User: The target is Toxin, a protein from Novosphingobium.
Target sequence: MLPAAMRLEQSRLAKADLESIFEYGLLHFGIDRVLAYLDHIEGRFQQLLTYPRSGRIEQDLSGTLYSTSCEAHRIYYELTDNTVVIVRVLHKSMDASRWIG
Starting nanobody, the first baseline, numbered straight along the chain: QVQLVESGGGLVQAGGSLRLSCAASGYTFHDPNMGWFRQAPGKEREGVAAMLPIFHRPLYADSVKGRFTISRDKGKNTVYLQMDSLKPEDTATYYCAAFGSALRIGGYSQWGQGTQVTVSS

Predicted starting complex, target first:
């Protein structure tokens, strides 16, 4: 066990969000474009493991909710002592207050 | 410094099977994004299958779902593509690629030299 290492977890809804991104991208842009897109999202997840407080603080109401942008999406996450929990990955055009709860 | 070597291509009759291998060397991390791509003569290169750590399952192009299976042997840092129920339209040069933000120090993805798969009627 690495004492200072952060772990990454995905909520059920975040997993569904990533599935939707893949399916939409596959249908509309083809597998090459959607794989590159998902790669950028993965890279942002890795950056969060190194710099977990680099995101913008969102609401004071749901605990320690943070977000950071990646491409056309915004990644919403929470922090525990050892874990970055990806809560949602929402398109920037979506109303986050409606979809996070 | 990262090197990818594909193998396992060849000539096979329609309905047959092949297993492609991609051996990766020069990596210092445990779980790179790996994928298979293909290019047929006169066509653009297309993605076939990929394994990304942010997904709990492999990803496939629609044209190969149910027929192809990507897998990884982490002990050897090797990725495989099992191709079953092959069709003449699967004829192409198949390329292995390693990609991902952890591999993008300097902004690069890495590709192998390709292996030819030919499916005869």
């Amino acid at each position: 066990m690495l004492p200072a290492a952060m772990r990454l977890e995905q909520s059920r809804l975040a997993k569904a969000d990533l599935e939707s991104i893949f399916e939409y991208g596959l249908l509309h842009f083809g597998i090459d474009r959607v794989l590159a897109y998902l790669d950028h999202i993965e890279g942002r997840f890795q950056q969060l493991l190194t710099y977990p407080r680099s995101g913008r603080i969102e609401q004071d109401l749901s605990g320690t909710l943070y977000s950071t942008s990646c491409e056309a999406h915004r990644i919403y996450y929470e922090l525990t002592d050892n874990t970055v929990v990806i809560v949602r990955v929402l398109h920037k055009s979506m109303d986050a207050s409606r979809w996070i709860g | 410094q990262v090197q990818l070597v594909e193998s396992g291509g060849g000539l096979v009759q329609a309905g047959g099977s092949l297993r492609l291998s991609c051996a990766a060397s020069g990596y210092t991390f445990h779980d790179p994004n790996m994928g298979w791509f293909r290019q047929a003569p006169g066509k653009e290169r297309e993605g076939v299958a990929a394994m990304l750590p942010i997904f709990h399952r492999p990803l496939y192009a629609d044209s190969v779902k149910g027929r192809f299976t990507i897998s990884r042997d982490k002990g050897k840092n090797t990725v495989y593509l099992q191709m079953d129920s092959l069709k003449p339209e699967d004829t192409a040069t198949y390329y292995c690629a390693a990609f991902g933000s952890a591999l993008r120090i300097g902004g690069y993805s890495q590709w192998g030299q390709g292996t030819q798969v030919t499916v005869s009627s």
The structures and binding effects discussed here all come from computation; none was measured.

User: Take the variant with aspartate in place of His56 and phenylalanine in place of Ser101. In the baseline, His56, in CDR2, hydrogen-bonds to and packs against the target's Lys15, while the backbone of Ser101, in CDR3, hydrogen-bonds to the target's Asp39. Is this variant predicted to retain less affinity for the target than the baseline?

Reply: No, it is predicted to hold more, so both mutations join the baseline. Asp56 forms a salt bridge with Lys15. Phe101 keeps the backbone hydrogen bond to Asp39 and adds packing against the target's Gly43 and Gln46. Opposite charges at 56 and a larger side chain at 101 probably both suit the site, but their shares can't be separated.

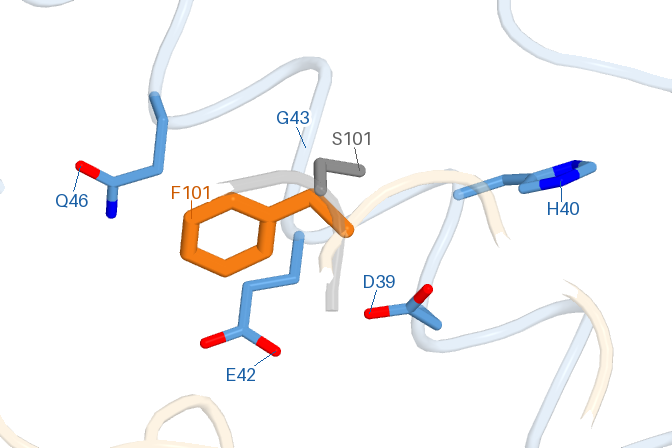
Phenylalanine (orange) in place of Ser101 (gray), with target residues Asp39, His40, Glu42, Gly43 and Gln46 in blue. Each close-up shows one of several predicted models, with close polar atoms joined by dashes; the text counts only contacts that most of the models share.

User: Next, arginine in place of Gly107, a CDR3 residue with no steady contact to the target. Does it favour or disfavour binding?

Reply: It is predicted to disfavour binding, and the baseline stands. The model no longer finds a dependable placement for the complex. Swapping the smallest residue for a long, charged one may disturb the loop, though no contact shows how.

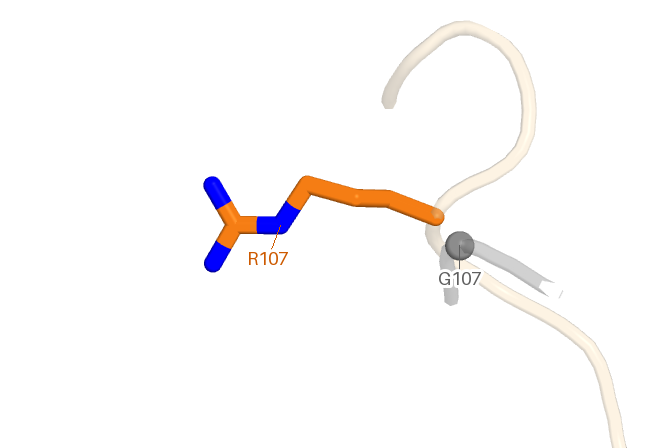
Arginine in place of Gly107, with no target residue close enough to be drawn.

User: What about proline in place of Ala102? That CDR3 alanine only grazes the target's Asp39. Is the variant a stronger binder than the baseline?

Reply: No, it is predicted to be much weaker, and it is dropped. No trustworthy arrangement at the interface emerges. Proline's rigid ring may be a poor fit for this part of the loop; the slight contact lost seems too small to account for the drop.

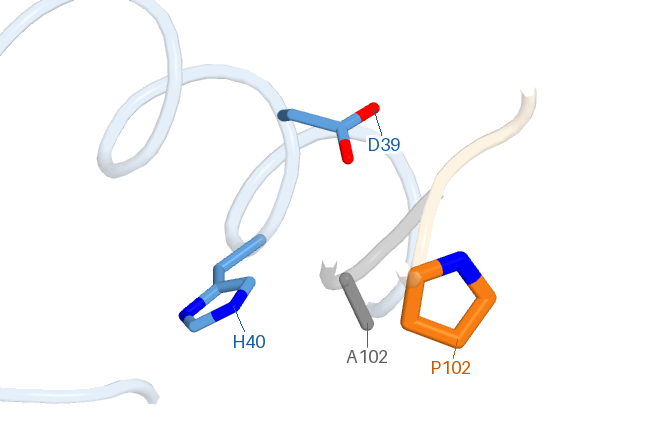
Proline in place of Ala102, laid onto the earlier design's pose, near target residues Asp39 and His40.

User: Now a pair: tryptophan in place of Leu52 and isoleucine in place of Phe101. Leu52, in CDR2, packs against the target's Leu35 and Leu38. Phe101 packs against Gly43 and Gln46, with its backbone bonded to Asp39. Does this variant keep less affinity than the baseline?

Reply: Yes, far less, by prediction, so the baseline is unchanged. The model can't place this variant reliably. Tryptophan may be too bulky where leucine sat, and isoleucine gives up an aromatic ring, but the pair doesn't reveal which change matters.

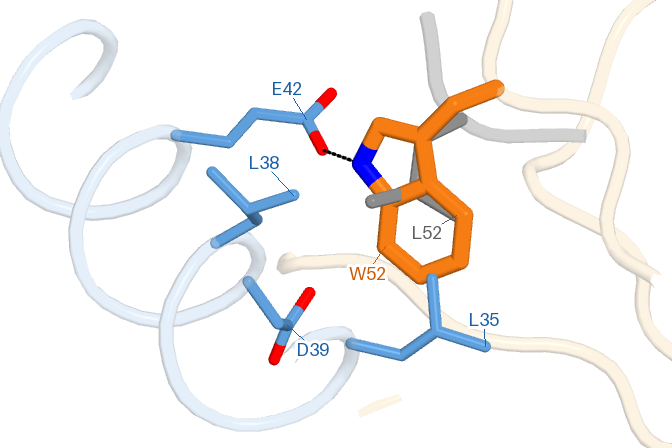
Tryptophan in place of Leu52, with target residues Leu35, Leu38, Asp39 and Glu42.

User: Consider histidine in place of Phe55. This CDR2 phenylalanine packs against the target's Leu18, Glu19, Phe22 and Leu38. Does the mutation favour binding?

Reply: No, it is predicted to disfavour binding strongly, and Phe55 stays. The binding pose becomes uncertain. Histidine is aromatic too, but more polar, which probably suits a largely greasy patch poorly.

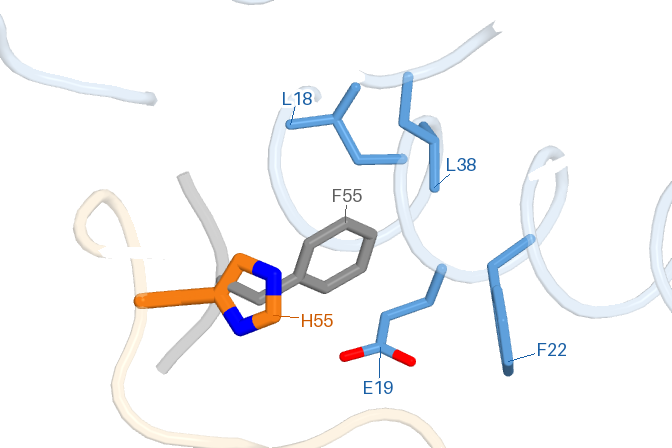
Histidine in place of Phe55, laid onto the earlier design's pose, near target residues Leu18, Glu19, Phe22 and Leu38.

User: Try the same position with isoleucine in place of Phe55, together with proline in place of Leu103 and glycine in place of Ile105. The two CDR3 residues make only marginal contacts: Leu103 with the target's Asp39 and His40, Ile105 with its Ala36. Is this a stronger binder than the baseline?

Reply: Yes, it is predicted to be stronger, and all three mutations are carried forward. Yet the contacts shrink: Ile55 packs only against Leu18, Pro103 and Gly105 touch nothing steadily, and Phe101 loses its backbone hydrogen bond to Asp39. Isoleucine does keep position 55 greasy, but the contacts don't explain the gain, and no single mutation can claim it.

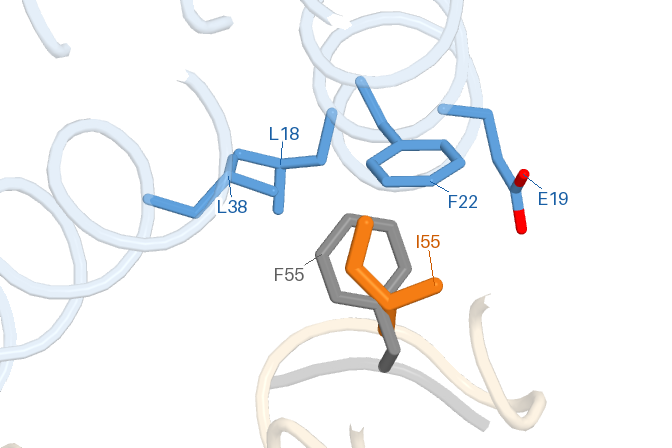
Isoleucine in place of Phe55, with target residues Leu18, Glu19, Phe22 and Leu38.

User: Then arginine in place of Gly100, which sits in CDR3 and just brushes the target's Asp39. Does the variant retain less affinity than the baseline?

Reply: No, it is predicted to retain about the same, so it isn't adopted. Arg100 forms a salt bridge with the target's Glu42. Whatever that attraction contributes may be offset by the cost of holding a long, charged side chain in place.

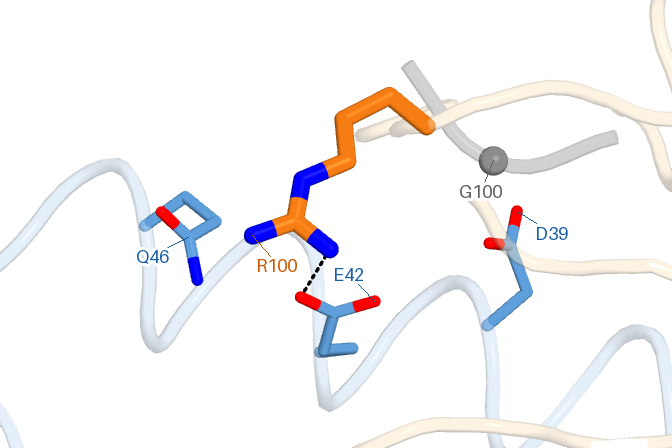
Arginine in place of Gly100, with target residues Asp39, Glu42 and Gln46.

User: How about histidine in place of Asn33 with valine in place of Arg104? Asn33, in CDR1, hydrogen-bonds to the target's Asp39 and Glu42; Arg104, in CDR3, has no steady contact. Does this favour or disfavour binding?

Reply: It is predicted to disfavour binding, and the baseline remains. His33 keeps the hydrogen bond to Asp39 but only packs against Glu42, while the binder's Arg57 gains packing against the target's Phe22. Losing one polar contact may contribute, though the change at 104 can't be ruled out.

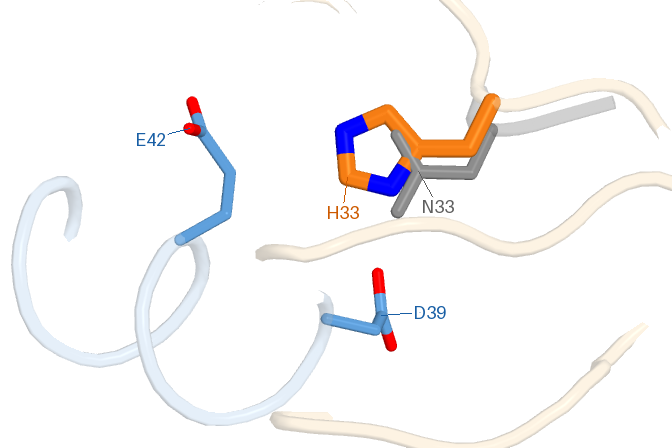
Histidine in place of Asn33, with target residues Asp39 and Glu42.

User: Next, isoleucine in place of Leu52, which packs against Leu35 and Leu38, plus glycine in place of Arg104, still without a steady contact. Is the variant a stronger binder?

Reply: No, it is predicted to be weaker, and neither mutation is kept. Ile52 packs against the same two leucines, and Gly104 touches nothing steadily, so the contacts don't explain the loss.

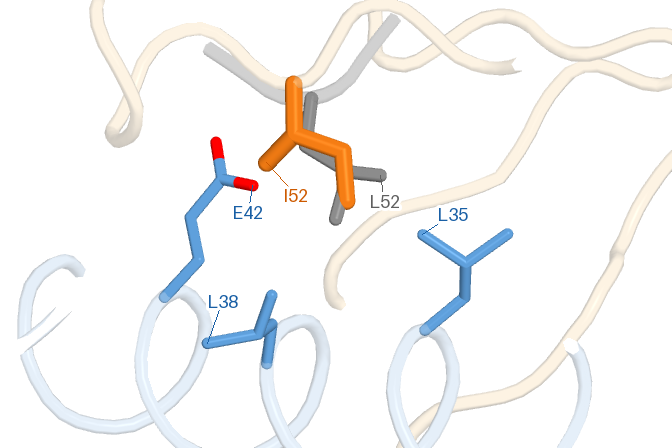
Isoleucine in place of Leu52, with target residues Leu35, Leu38 and Glu42.

User: Three CDR2 mutations together: methionine in place of Leu52, valine in place of Ile54 and glutamine in place of Ile55. Leu52 packs against Leu35 and Leu38. Ile54 packs against Leu18, Leu38, Glu42 and Phe45, and its backbone hydrogen-bonds to the target's Gln10. Ile55 packs against Leu18. Is less affinity retained?

Reply: Yes, much less, according to the predictions, and the baseline holds. The interface can't be modelled with any confidence. Polar glutamine in a greasy spot is a plausible culprit, but the three changes aren't separated.

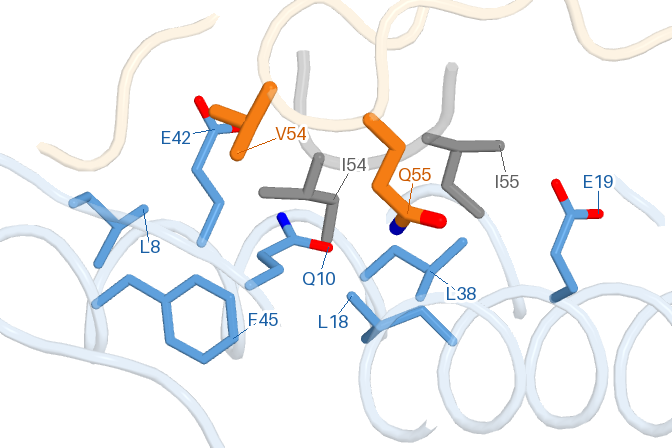
Valine in place of Ile54 and glutamine in place of Ile55, laid onto the earlier design's pose, near target residues including Gln10, Leu18, Leu38, Glu42 and Phe45.

User: Now arginine in place of Pro53, a CDR2 residue that packs against the target's Glu42. Does it favour binding?

Reply: Yes, it is predicted to favour binding, and Arg53 enters the baseline. It still packs against Glu42 and adds a salt bridge to it. Asn33 loses its hydrogen bond to Asp39 and Phe37 its packing on the target's Asp32, so the new charge pairing probably outweighs those losses.

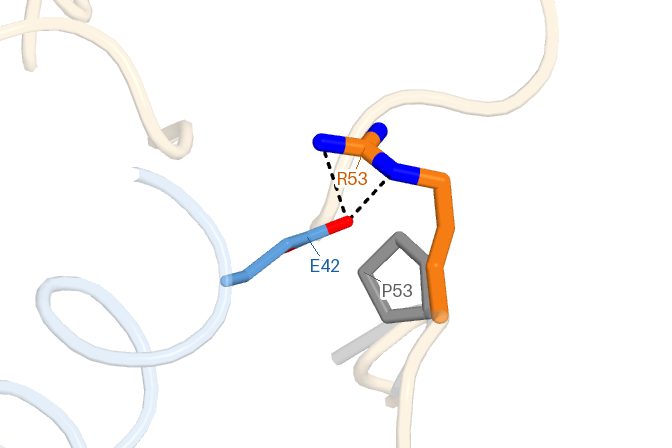
Arginine in place of Pro53, with target residue Glu42.

User: Take valine in place of Met34, threonine in place of Pro58 and threonine in place of Ala102. These lie in CDR1, CDR2 and CDR3, and none has a steady target contact. Is the variant a stronger binder than the baseline?

Reply: No, it is predicted to be far weaker, and all three are dropped. The model loses its confident placement. With no direct contacts to lose, the cause may lie in the binder's own loops, but nothing here shows which mutation is responsible.

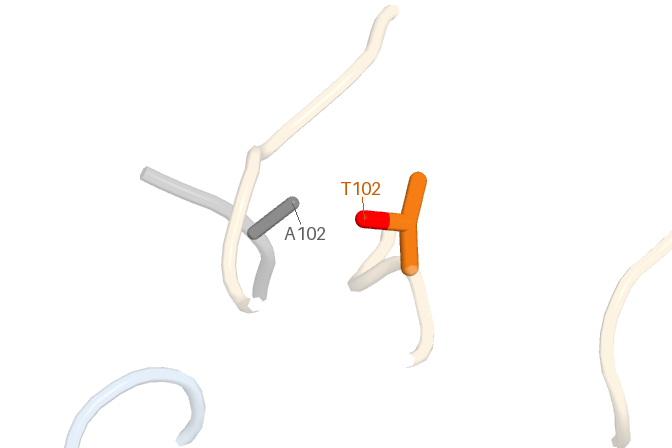
Threonine in place of Ala102, laid onto the earlier design's pose, with no target residue close enough to be drawn.

User: And threonine in place of Ile55, which now packs against Leu18 and Leu38? Does it retain less affinity?

Reply: Yes, far less, by prediction, so Ile55 stays. No reliable pose survives. Threonine is similar in shape but carries a polar hydroxyl, so the greasy character of isoleucine is probably what counts.

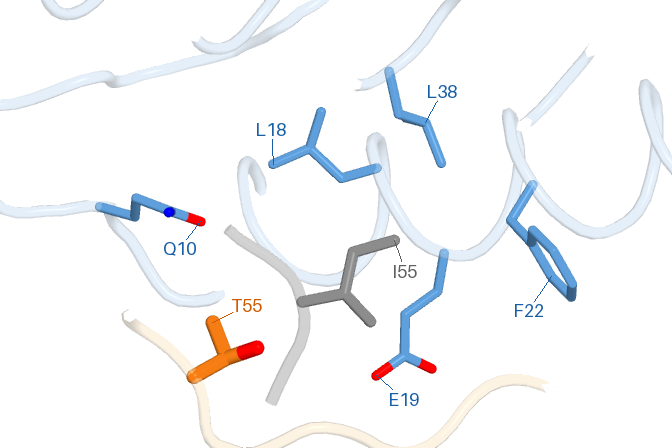
Threonine in place of Ile55, laid onto the earlier design's pose, near target residues Gln10, Leu18, Glu19, Phe22 and Leu38.

User: What does leucine in place of Phe29 do? Phe29, in CDR1, has no steady contact with the target.

Reply: It is predicted neither to favour nor to disfavour binding, and the baseline keeps Phe29. Leu29 makes no steady contact either, which fits one greasy residue replacing another away from the interface.

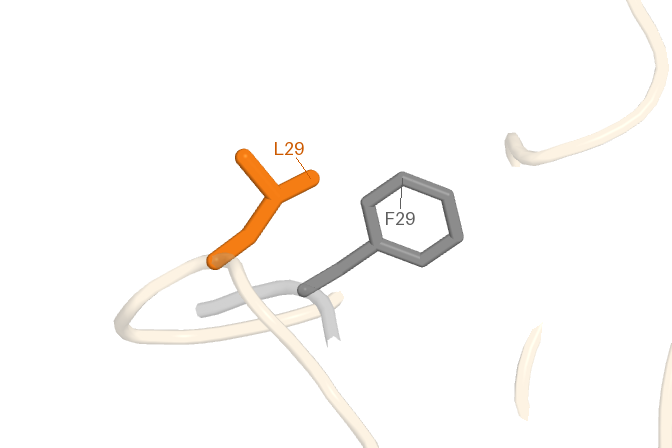
Leucine in place of Phe29, with no target residue close enough to be drawn.

User: Try lysine in place of Arg53, which packs against Glu42 and forms a salt bridge with it. Is this a stronger binder?

Reply: No, the two are predicted to be equivalent, and Arg53 remains. Lys53 makes the same contacts with Glu42, and Asn33 regains its hydrogen bond to Asp39. Positive charge is probably what matters at 53, more than the exact side chain.

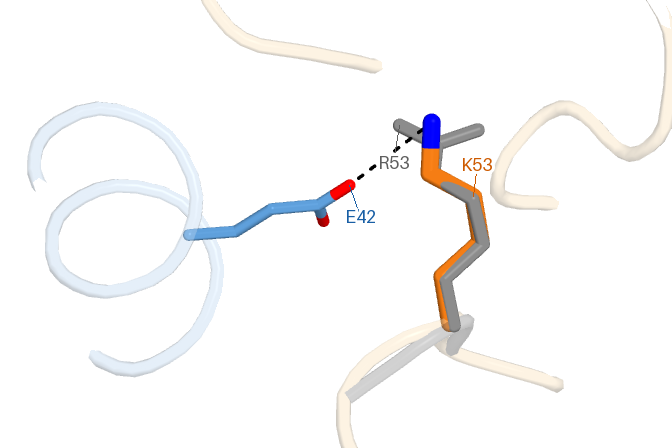
Lysine in place of Arg53, with target residue Glu42.

User: Now three CDR3 mutations: tryptophan in place of Phe99, serine in place of Arg104 and arginine in place of Gly107. Phe99 grazes Asp39; the other two have no steady contact. Does this variant favour or disfavour binding?

Reply: It is predicted to favour binding, and it becomes the baseline. Arg107 packs against Asp39 and forms a salt bridge with it. Trp99 still only grazes Asp39, and Ser104 touches nothing steadily. Phe101 now packs on Asp39 too, while Arg53 loses its packing on Glu42. The charge pairing at 107 is a likely contributor, but the same arginine was unfavourable alone in an earlier baseline, so its surroundings seem to matter.

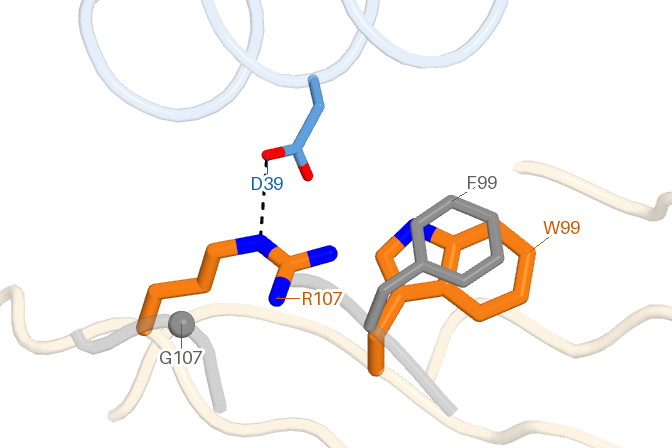
Arginine in place of Gly107 and tryptophan in place of Phe99, with target residue Asp39.

User: Which design is best overall?

Reply: This last one, predicted to bind far better than the starting nanobody.
Final sequence: QVQLVESGGGLVQAGGSLRLSCAASGYTFHDPNMGWFRQAPGKEREGVAAMLRIIDRPLYADSVKGRFTISRDKGKNTVYLQMDSLKPEDTATYYCAAWGFAPSGGRYSQWGQGTQVTVSS

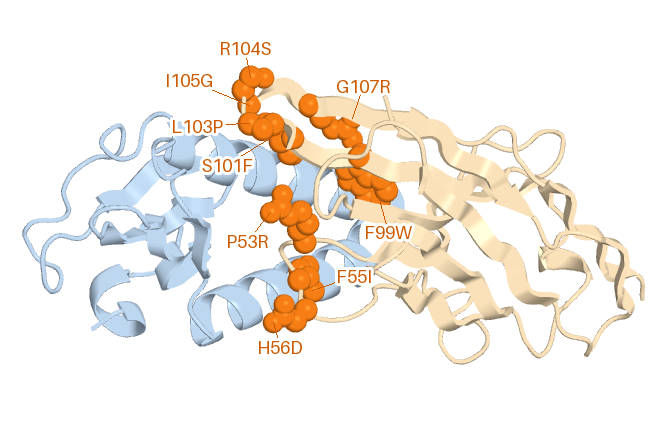
The whole final complex, with the target pale blue, the binder pale orange and the side chains that differ from the start shown as orange spheres.

User: So what does this target want from a binder?

Reply: The predictions favour a greasy CDR2 core flanked by matched charges. Leu52 faces the target's Leu35 and Leu38; every variant that replaces it does worse, though always alongside another mutation. Ile54 belongs to the same core. Position 55 should stay greasy: histidine and threonine each fail alone, and glutamine fails in company.

Around that core, the predictions favour an acid at 56 for Lys15, and arginine at 57 pairs with Glu19, though 57 was never varied. A positive residue at 53 suits Glu42, with arginine and lysine equivalent, even though that contact fades in the final model. Asn33 also bonds to Glu42, and its one replacement, made in company, does worse.

In CDR3, phenylalanine at 101 gives broad packing, and arginine at 107 can pair with Asp39, but only in a suitable loop. Proline at 102 is best avoided, and threonine there is suspect. An added charge is no guarantee: arginine at 100 reaches Glu42 without any predicted gain.